# Mutating a nanobody against a DUF7352 protein

The target is a DUF7352 domain-containing protein from Oceanospirillales.

Target sequence: MKTIHKYPLQEGINTLTLKQGFRIVRSEYLLIEKAVYLWIEEPLAVATPECSCQFKVVKTGEPIPENYVYLDTALDTLGPEAYHVYQLPAQEKQYQLSEVLQPPRKINQAALALLRQY

Starting nanobody binder, numbered sequentially along its chain: QVQLQESGGGLVAAGGSLRLSCAASGNISSFDSMGWYRQAPGKERELVASITRRGIISYADSVKGRFTISRDNAKNTVYLAMASLKPEDTAVYYCAAALPRGGLAYNYGEEDYDYWGQGTQVTVSS

Predicted structure:
Amino acid sequence: MKTIHKYPLQEGINTLTLKQGFRIVRSEYLLIEKAVYLWIEEPLAVATPECSCQFKVVKTGEPIPENYVYLDTALDTLGPEAYHVYQLPAQEKQYQLSEVLQPPRKINQAALALLRQY
Amino acid sequence: QVQLQESGGGLVAAGGSLRLSCAASGNISSFDSMGWYRQAPGKERELVASITRRGIISYADSVKGRFTISRDNAKNTVYLAMASLKPEDTAVYYCAAALPRGGLAYNYGEEDYDYWGQGTQVTVSS
Repeated sequence: MKTIHKYPLQEGINTLTLKQGFRIVRSEYLLIEKAVYLWIEEPLAVATPECSCQFKVVKTGEPIPENYVYLDTALDTLGPEAYHVYQLPAQEKQYQLSEVLQPPRKINQAALALLRQY
Repeated sequence: QVQLQESGGGLVAAGGSLRLSCAASGNISSFDSMGWYRQAPGKERELVASITRRGIISYADSVKGRFTISRDNAKNTVYLAMASLKPEDTAVYYCAAALPRGGLAYNYGEEDYDYWGQGTQVTVSS
């Protein structure tokens, strides 16, 4: 059994913890929220392994590393702004299953550790 | 029916290198993900590396920096270049391929792979 969650994205790099077997359905810029969102289909089963996945939001004309993979473009209907969503290469930390079976506070610590590497 | 055929396995000394190949009987551009799994005796099968059609690459922690996955659509083949081999890399290596699941992107787990090769043995002597 699956469901679709929506996730806000900031400009720049975003790290999401997602259930394995996820599917990215679409992106949209939500005017009221003033942010790009991803709709992601995920398994509902609690025991499903999780991965850490990174996405970058850039505006038109901003530089993009060659190894980033284009996903979609979300348009701001109030102006000509376009927000381009890229997926970063997978890292070894995507296969950490402990976040499913442990207190939520470890998830925050893992995310902070990843950010310190940049 | 698609068939996957691995080759390039064998016996190699620790610190050595091997290059595994996986030839597909169908057009590999029709698969969204291809990858290598391995199973050592008495252990569960584990992901080694995978590559999607759009170029998303994943590696197991134990092989990062030593192994490189690549795909050659013209030769209908996926490769695993293995360097700095360790005795712990001794296993049967399997090629696997997954059909598209739709959407902008899909995260393939082991259960999502539709086709599997018969495996090739890699033995790393100490």

All structures and binding outcomes here are computed predictions rather than measurements.

## Trial 1

Is I57Y/Y59V/G102V predicted to strengthen binding over the starting design, the first baseline? No, binding gets far weaker.

Binder I57 in CDR2 shares a backbone hydrogen bond with target A90, while binder Y59 and G102 only graze target E92 and R23, respectively. The variant cannot be placed reliably, and no single mutation can be blamed.

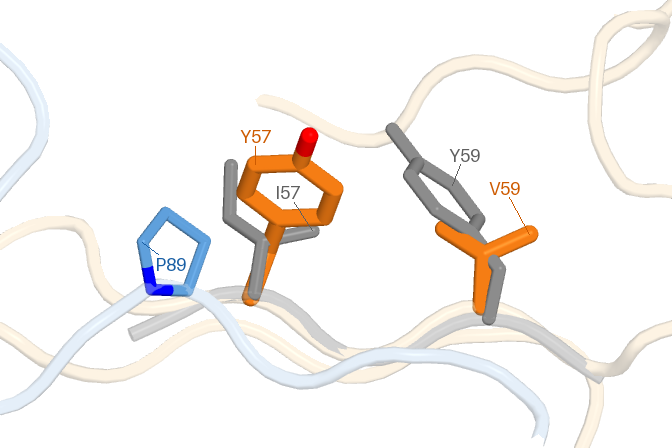
I57Y and Y59V are overlaid on the baseline pose near target P89, with old side chains gray, new ones orange and target residues blue. These views use one predicted model apiece and draw its polar contacts as dashes; the text follows the consensus of the predictions, so the two can differ.

## Trial 2

Which word fits the predicted binding of Y106W, stronger or weaker? Much weaker.

Binder Y106 in CDR3 rests against target G21 and R23. Tryptophan leaves the binding mode uncertain, perhaps because its double ring is too large to lie along this strand.

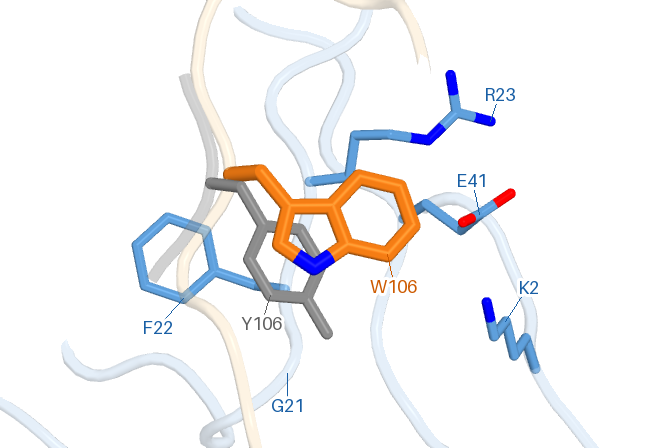
Y106W is shown with target G21, F22 and R23.

## Trial 3

Is predicted binding preserved, improved or reduced following L104R? Greatly reduced.

Binder L104 in CDR3 pairs its backbone with target I24 and nestles among I24, V25, R26 and D72. No dependable pose emerges with arginine. Although target D72 is acidic, a long, positive side chain may fit poorly beside the hydrophobic residues and target R26.

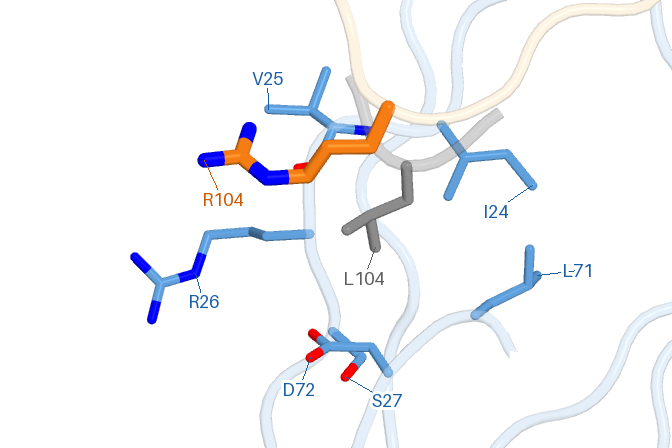
L104R is overlaid on the baseline pose near target I24, V25, R26 and D72.

## Trial 4

Does N107W give better predicted affinity than the baseline has? No, far poorer affinity.

Binder N107 in CDR3 makes backbone hydrogen bonds with target G21 and F22 and leans against F22. The variant's placement is uncertain, but a bulky indole plausibly keeps these backbones from pairing well.

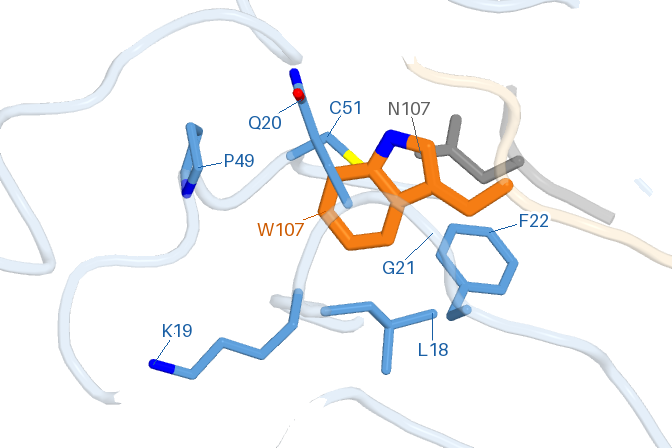
N107W is overlaid on the baseline pose near target Q20, G21, F22 and C51.

## Trial 5

Is I56L/A105G/Y106F predicted to strengthen binding? Yes, it strengthens binding and becomes the baseline.

In the binder, L56 keeps isoleucine's contacts with target V69 and Q87. G105 gives up alanine's packing against target I24 but retains the backbone hydrogen bond. F106, lacking tyrosine's hydroxyl, adds target F22 to its contacts with G21 and R23.

Elsewhere, binder I57 loses its hydrogen bond to target A90, and target E92 loses both its salt bridge with binder K64 and the nearby like charge of binder D61. A better seated ring may help, but the mutations' contributions cannot be separated.

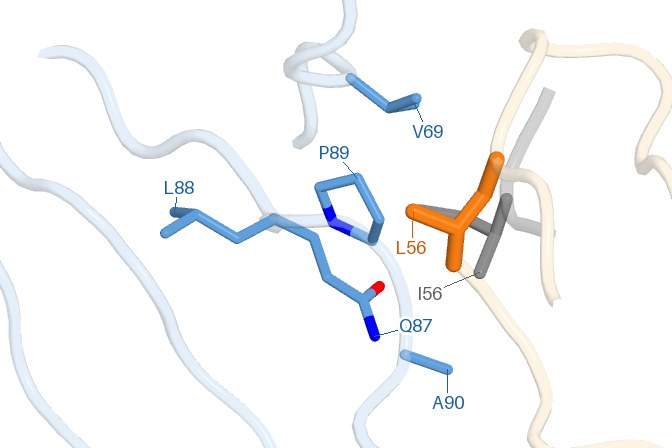
I56L is shown with target V69, Q87 and P89.

## Trial 6

Is the R54I/Y59I/N107K variant's predicted binding stronger or weaker? Far weaker.

Binder R54 contacts target V69 and hydrogen bonds to the backbone of target Y70, which isoleucine's side chain cannot do. Binder Y59 only brushes target E92, whereas N107 bonds to target G21 and F22. Losing the arginine or lengthening residue 107 could be costly, but without a trustworthy pose the cause stays open.

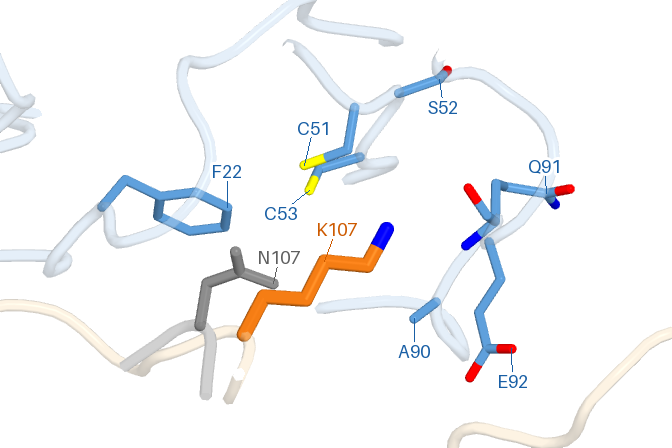
N107K is overlaid on the baseline pose near target F22, C51 and E92.

## Trial 7

Following N107G, is predicted binding preserved, improved or reduced? Improved, and the mutation joins the baseline.

Asparagine's packing against target F22 disappears. Glycine keeps the backbone hydrogen bond to F22 and now binds target G21 through its own backbone, where asparagine used its side chain. This suggests that close backbone pairing matters more here than side-chain contact.

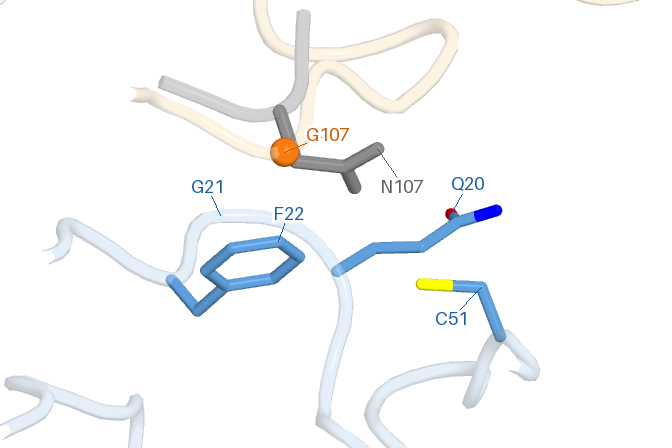
N107G is shown with target Q20, G21, F22 and C51.

## Trial 8

Does L104I give better predicted affinity than the baseline has? No, poorer affinity.

Isoleucine keeps the backbone hydrogen bond to target I24 and the packing against I24, R26 and D72, but trades target V25 for L71. Binder L56 also gains contact with target P89. Branching nearer the backbone seems to suit this site less well, even with size and hydrophobicity maintained.

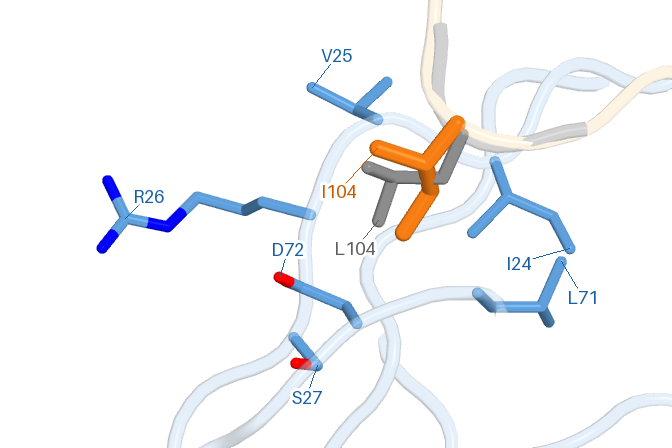
L104I is shown with target I24, V25, R26, L71 and D72.

## Trial 9

Is G109S expected to strengthen binding? No, binding gets much weaker.

Binder G109 in CDR3 just reaches target Q20, whereas serine presses against it. The binder shifts, gaining a hydrogen bond from its G102 backbone to target R23 while its F106 loses target G21 and F22. Even a small side chain appears able to unseat the loop.

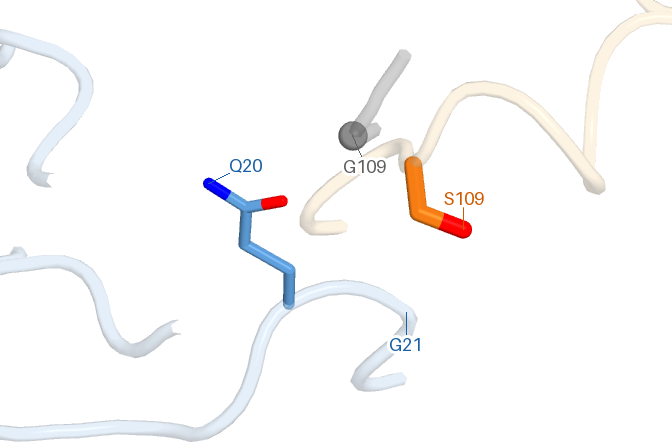
G109S is shown with target Q20 and G21.

## Trial 10

Which word describes predicted binding after G105Y, stronger or weaker? Weaker, by a wide margin.

Binder G105 meets target I24 through a backbone hydrogen bond, and the tyrosine variant has no convincing placement. Alanine fits here in the starting design, so there is probably room for a methyl group but not a ring.

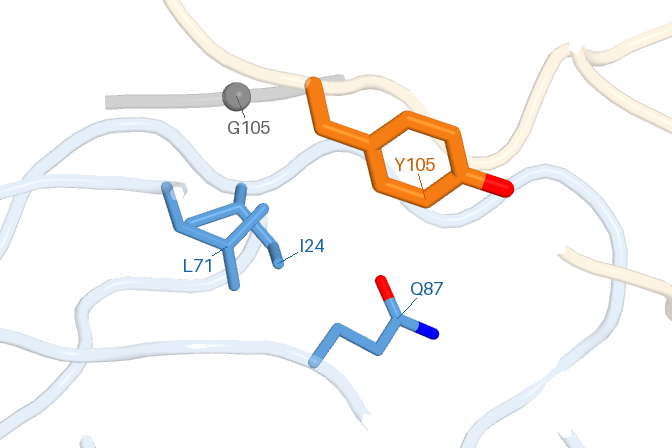
G105Y is shown with target I24, L71 and Q87.

## Trial 11

Is predicted binding preserved, improved or reduced following L56K/G102D/G103H? Sharply reduced.

Binder L56 lies against target V69 and Q87. Both glycines skim target R23, and G103 also skims target I24. The new contacts are uncertain. Charge beside V69 or a stiffer CDR3 could outweigh any attraction between aspartate and R23.

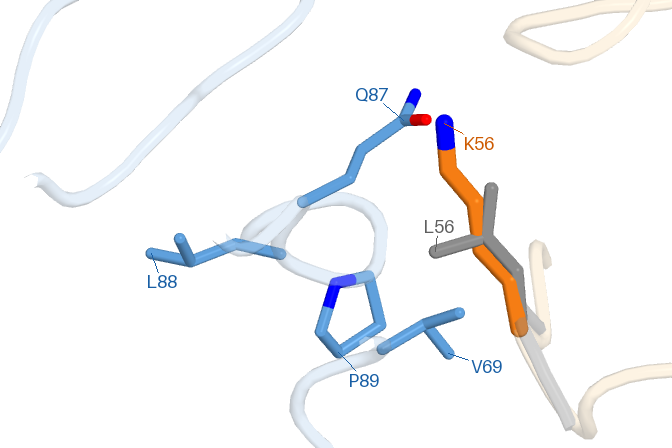
L56K is overlaid on the baseline pose near target V69 and Q87.

## Trial 12

Does G107F improve on the baseline's predicted affinity? No, affinity is far poorer.

Binder G107 pairs with the backbone of target G21 and F22. Phenylalanine, like tryptophan earlier, yields no reliable pose, supporting the idea that bulk hinders this close approach.

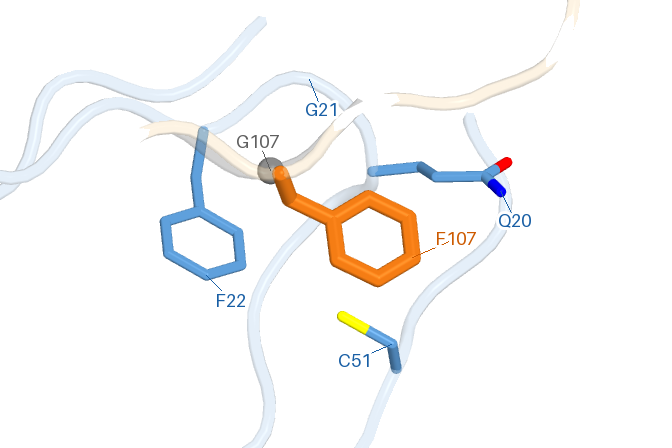
G107F is shown with target Q20, G21, F22 and C51.

## Trial 13

Is I57M/G103D/L104M predicted to strengthen binding? No, binding gets far weaker.

In this baseline, binder I57 again bonds to the backbone of target A90. Binder G103 grazes target R23 and I24, and L104 sits among target I24, V25, R26 and D72. The variant's pose is unresolved. Losing leucine is a reasonable suspect, given the earlier single mutations, but the other changes may contribute.

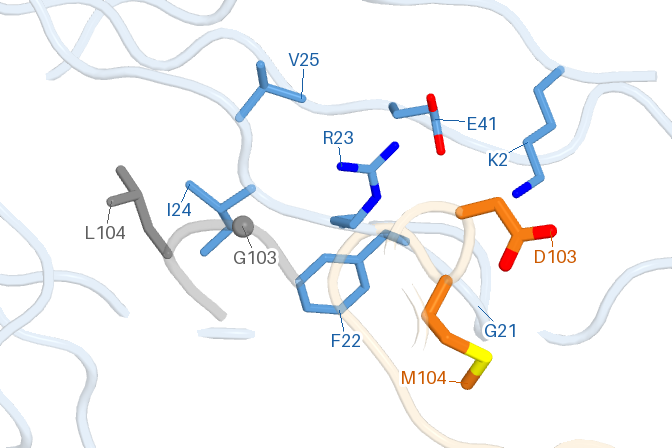
L104M and G103D are overlaid on the baseline pose near target R23, I24 and V25.

## Trial 14

Is the R53S variant's predicted binding stronger or weaker? Stronger, and it becomes the baseline.

Neither arginine nor serine at this CDR2 position makes lasting contact with the target, so the contacts do not explain the gain. Removing a long, charged side chain might act indirectly through loop shape or overall charge.

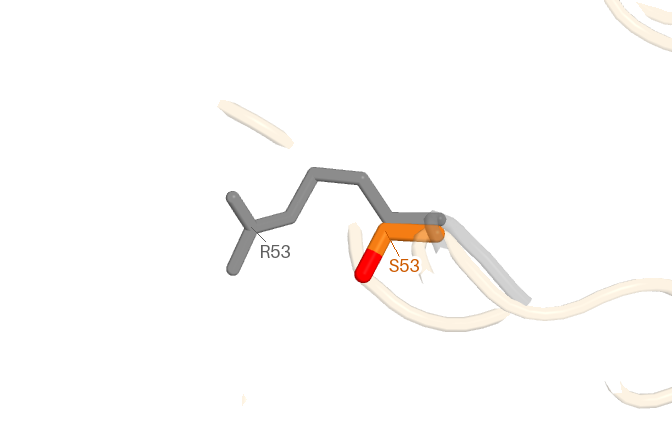
R53S is shown with the old binder overlaid on the new pose and no target residue close enough to draw.

## Trial 15

Following I57T/G105A/G107F, is predicted binding preserved, improved or reduced? Greatly reduced.

Binder T57 loses the backbone hydrogen bond to target A90 and only brushes P89 and A90. Binder A105 and F107 keep their backbone bonds and add packing, the former against target I24 and the latter against target Q20, F22 and C51. The pose moves, so added contact need not mean better fit. G107F, harmful alone, may account for much of the loss.

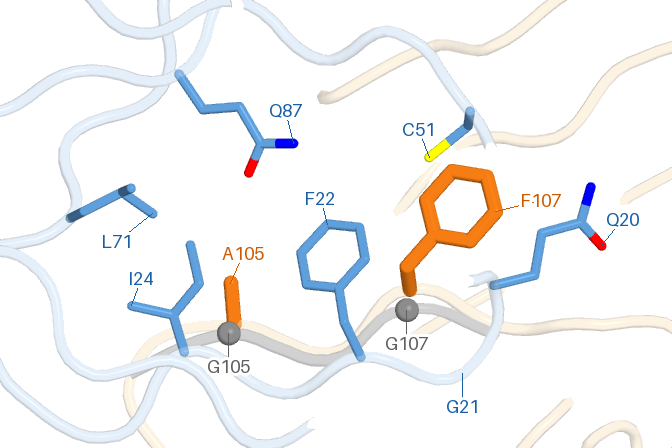
G107F and G105A are shown near target Q20, F22, I24 and C51, with the old binder overlaid on the new pose.

## Trial 16

Does L56I/G103I/E111Y give better predicted affinity than the baseline has? No, much poorer affinity.

Binder position 56, facing target V69 and Q87, returns to its original isoleucine. Binder G103 lightly touches target R23 and I24, while E111 has no consistent partner. The variant cannot be positioned with confidence. A branched residue at 103 may distort CDR3, though that change is not tested alone.

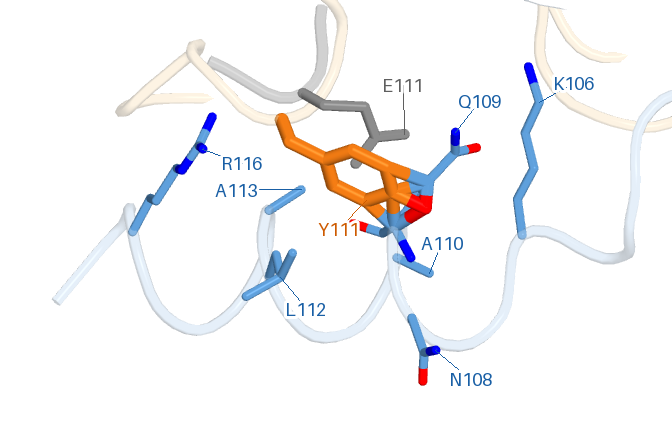
E111Y is shown with target Q109, L112, A113 and R116.

## Trial 17

Is G107E expected to strengthen binding? No, binding gets far weaker.

Glutamate adds packing against target Q20, F22 and C51 and keeps the backbone bond to F22, but a side-chain bond replaces the backbone pairing with target G21. The binder moves, its I57 loses the bond to target A90, and its D61 approaches the similarly negative target E92. Accommodating a side chain here seems to disturb distant contacts.

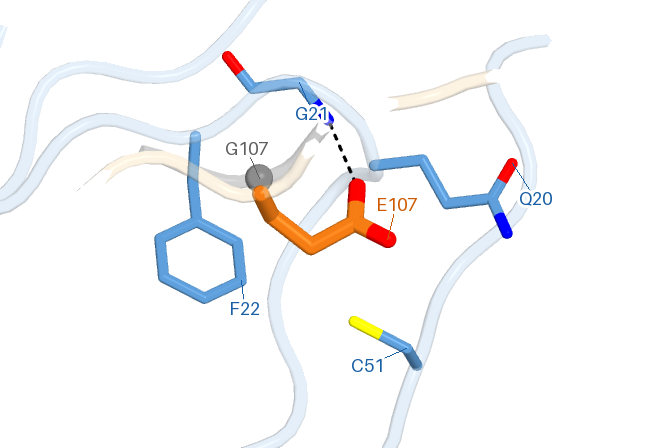
G107E is shown near target Q20, G21, F22 and C51, with the old binder overlaid on the new pose.

## Trial 18

Which word fits predicted binding after S58V/G102V/G109A, stronger or weaker? Much weaker.

Binder position 58 loses its faint contact with target A90. Where the glycines only grazed the target, V102 forms a backbone hydrogen bond to target R23 and A109 presses on target Q20. The pose changes, and binder F106 loses target G21 and F22. The resemblance to G109S points toward position 109 without isolating it.

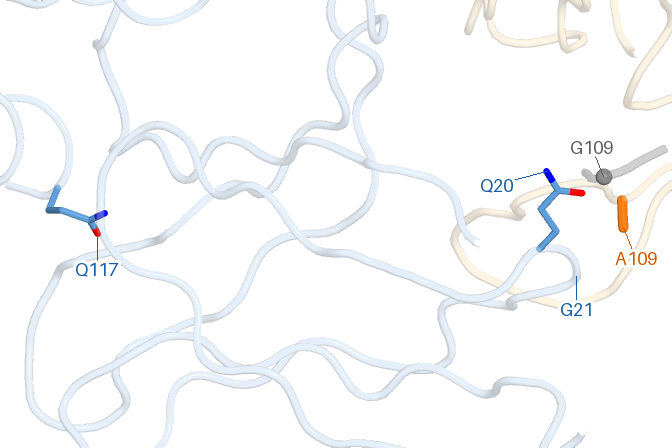
G109A is shown with target Q20, G21 and Q117.

## The final design and what the target favors

The best design comes from trial 14 and carries R53S/I56L/A105G/Y106F/N107G. It is predicted to bind far better than the start, with a confidently modelled interface.

Final sequence: QVQLQESGGGLVAAGGSLRLSCAASGNISSFDSMGWYRQAPGKERELVASITSRGLISYADSVKGRFTISRDNAKNTVYLAMASLKPEDTAVYYCAAALPRGGLGFGYGEEDYDYWGQGTQVTVSS

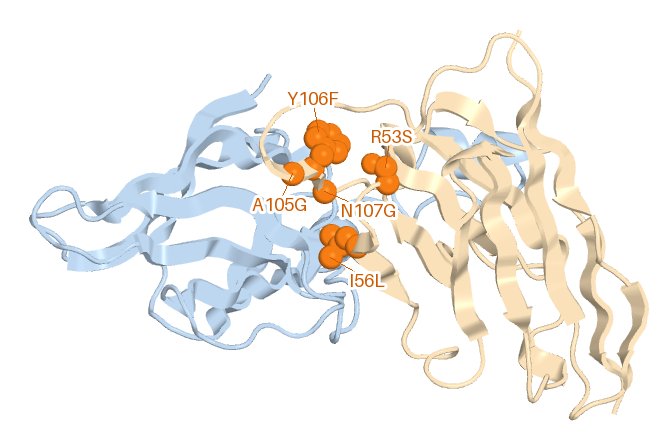
The final complex shows the target in pale blue, the binder in pale orange and side chains that differ from the start as orange spheres.

The predictions favor a CDR3 that lies closely along the target strand, with binder L104 and G105 pairing with the backbone of target I24, and binder G107 with target G21 and F22. Leucine is the preferred side chain at 104. Phenylalanine at 106 covers target G21, F22 and R23, although its benefit appears only in combination. Position 105 suits a small residue, and 107 and 109 favor glycine.

In CDR2, binder L56 supplies hydrophobic packing against target V69 and Q87, R54 bonds to the backbone of target Y70, and I57 pairs with target A90. Serine is favored over arginine at 53 for unclear reasons. Binder framework residues D61 and K64 add contacts with target K93 and Q91, respectively.

The predictions argue against arginine or isoleucine at 104, tyrosine at 105, tryptophan at 106, bulky or charged residues at 107, and even small side chains at 109. Keeping binder G102 and G103 is prudent, though both are changed only alongside other positions. Extra packing appears to be a poor trade whenever it displaces the loop.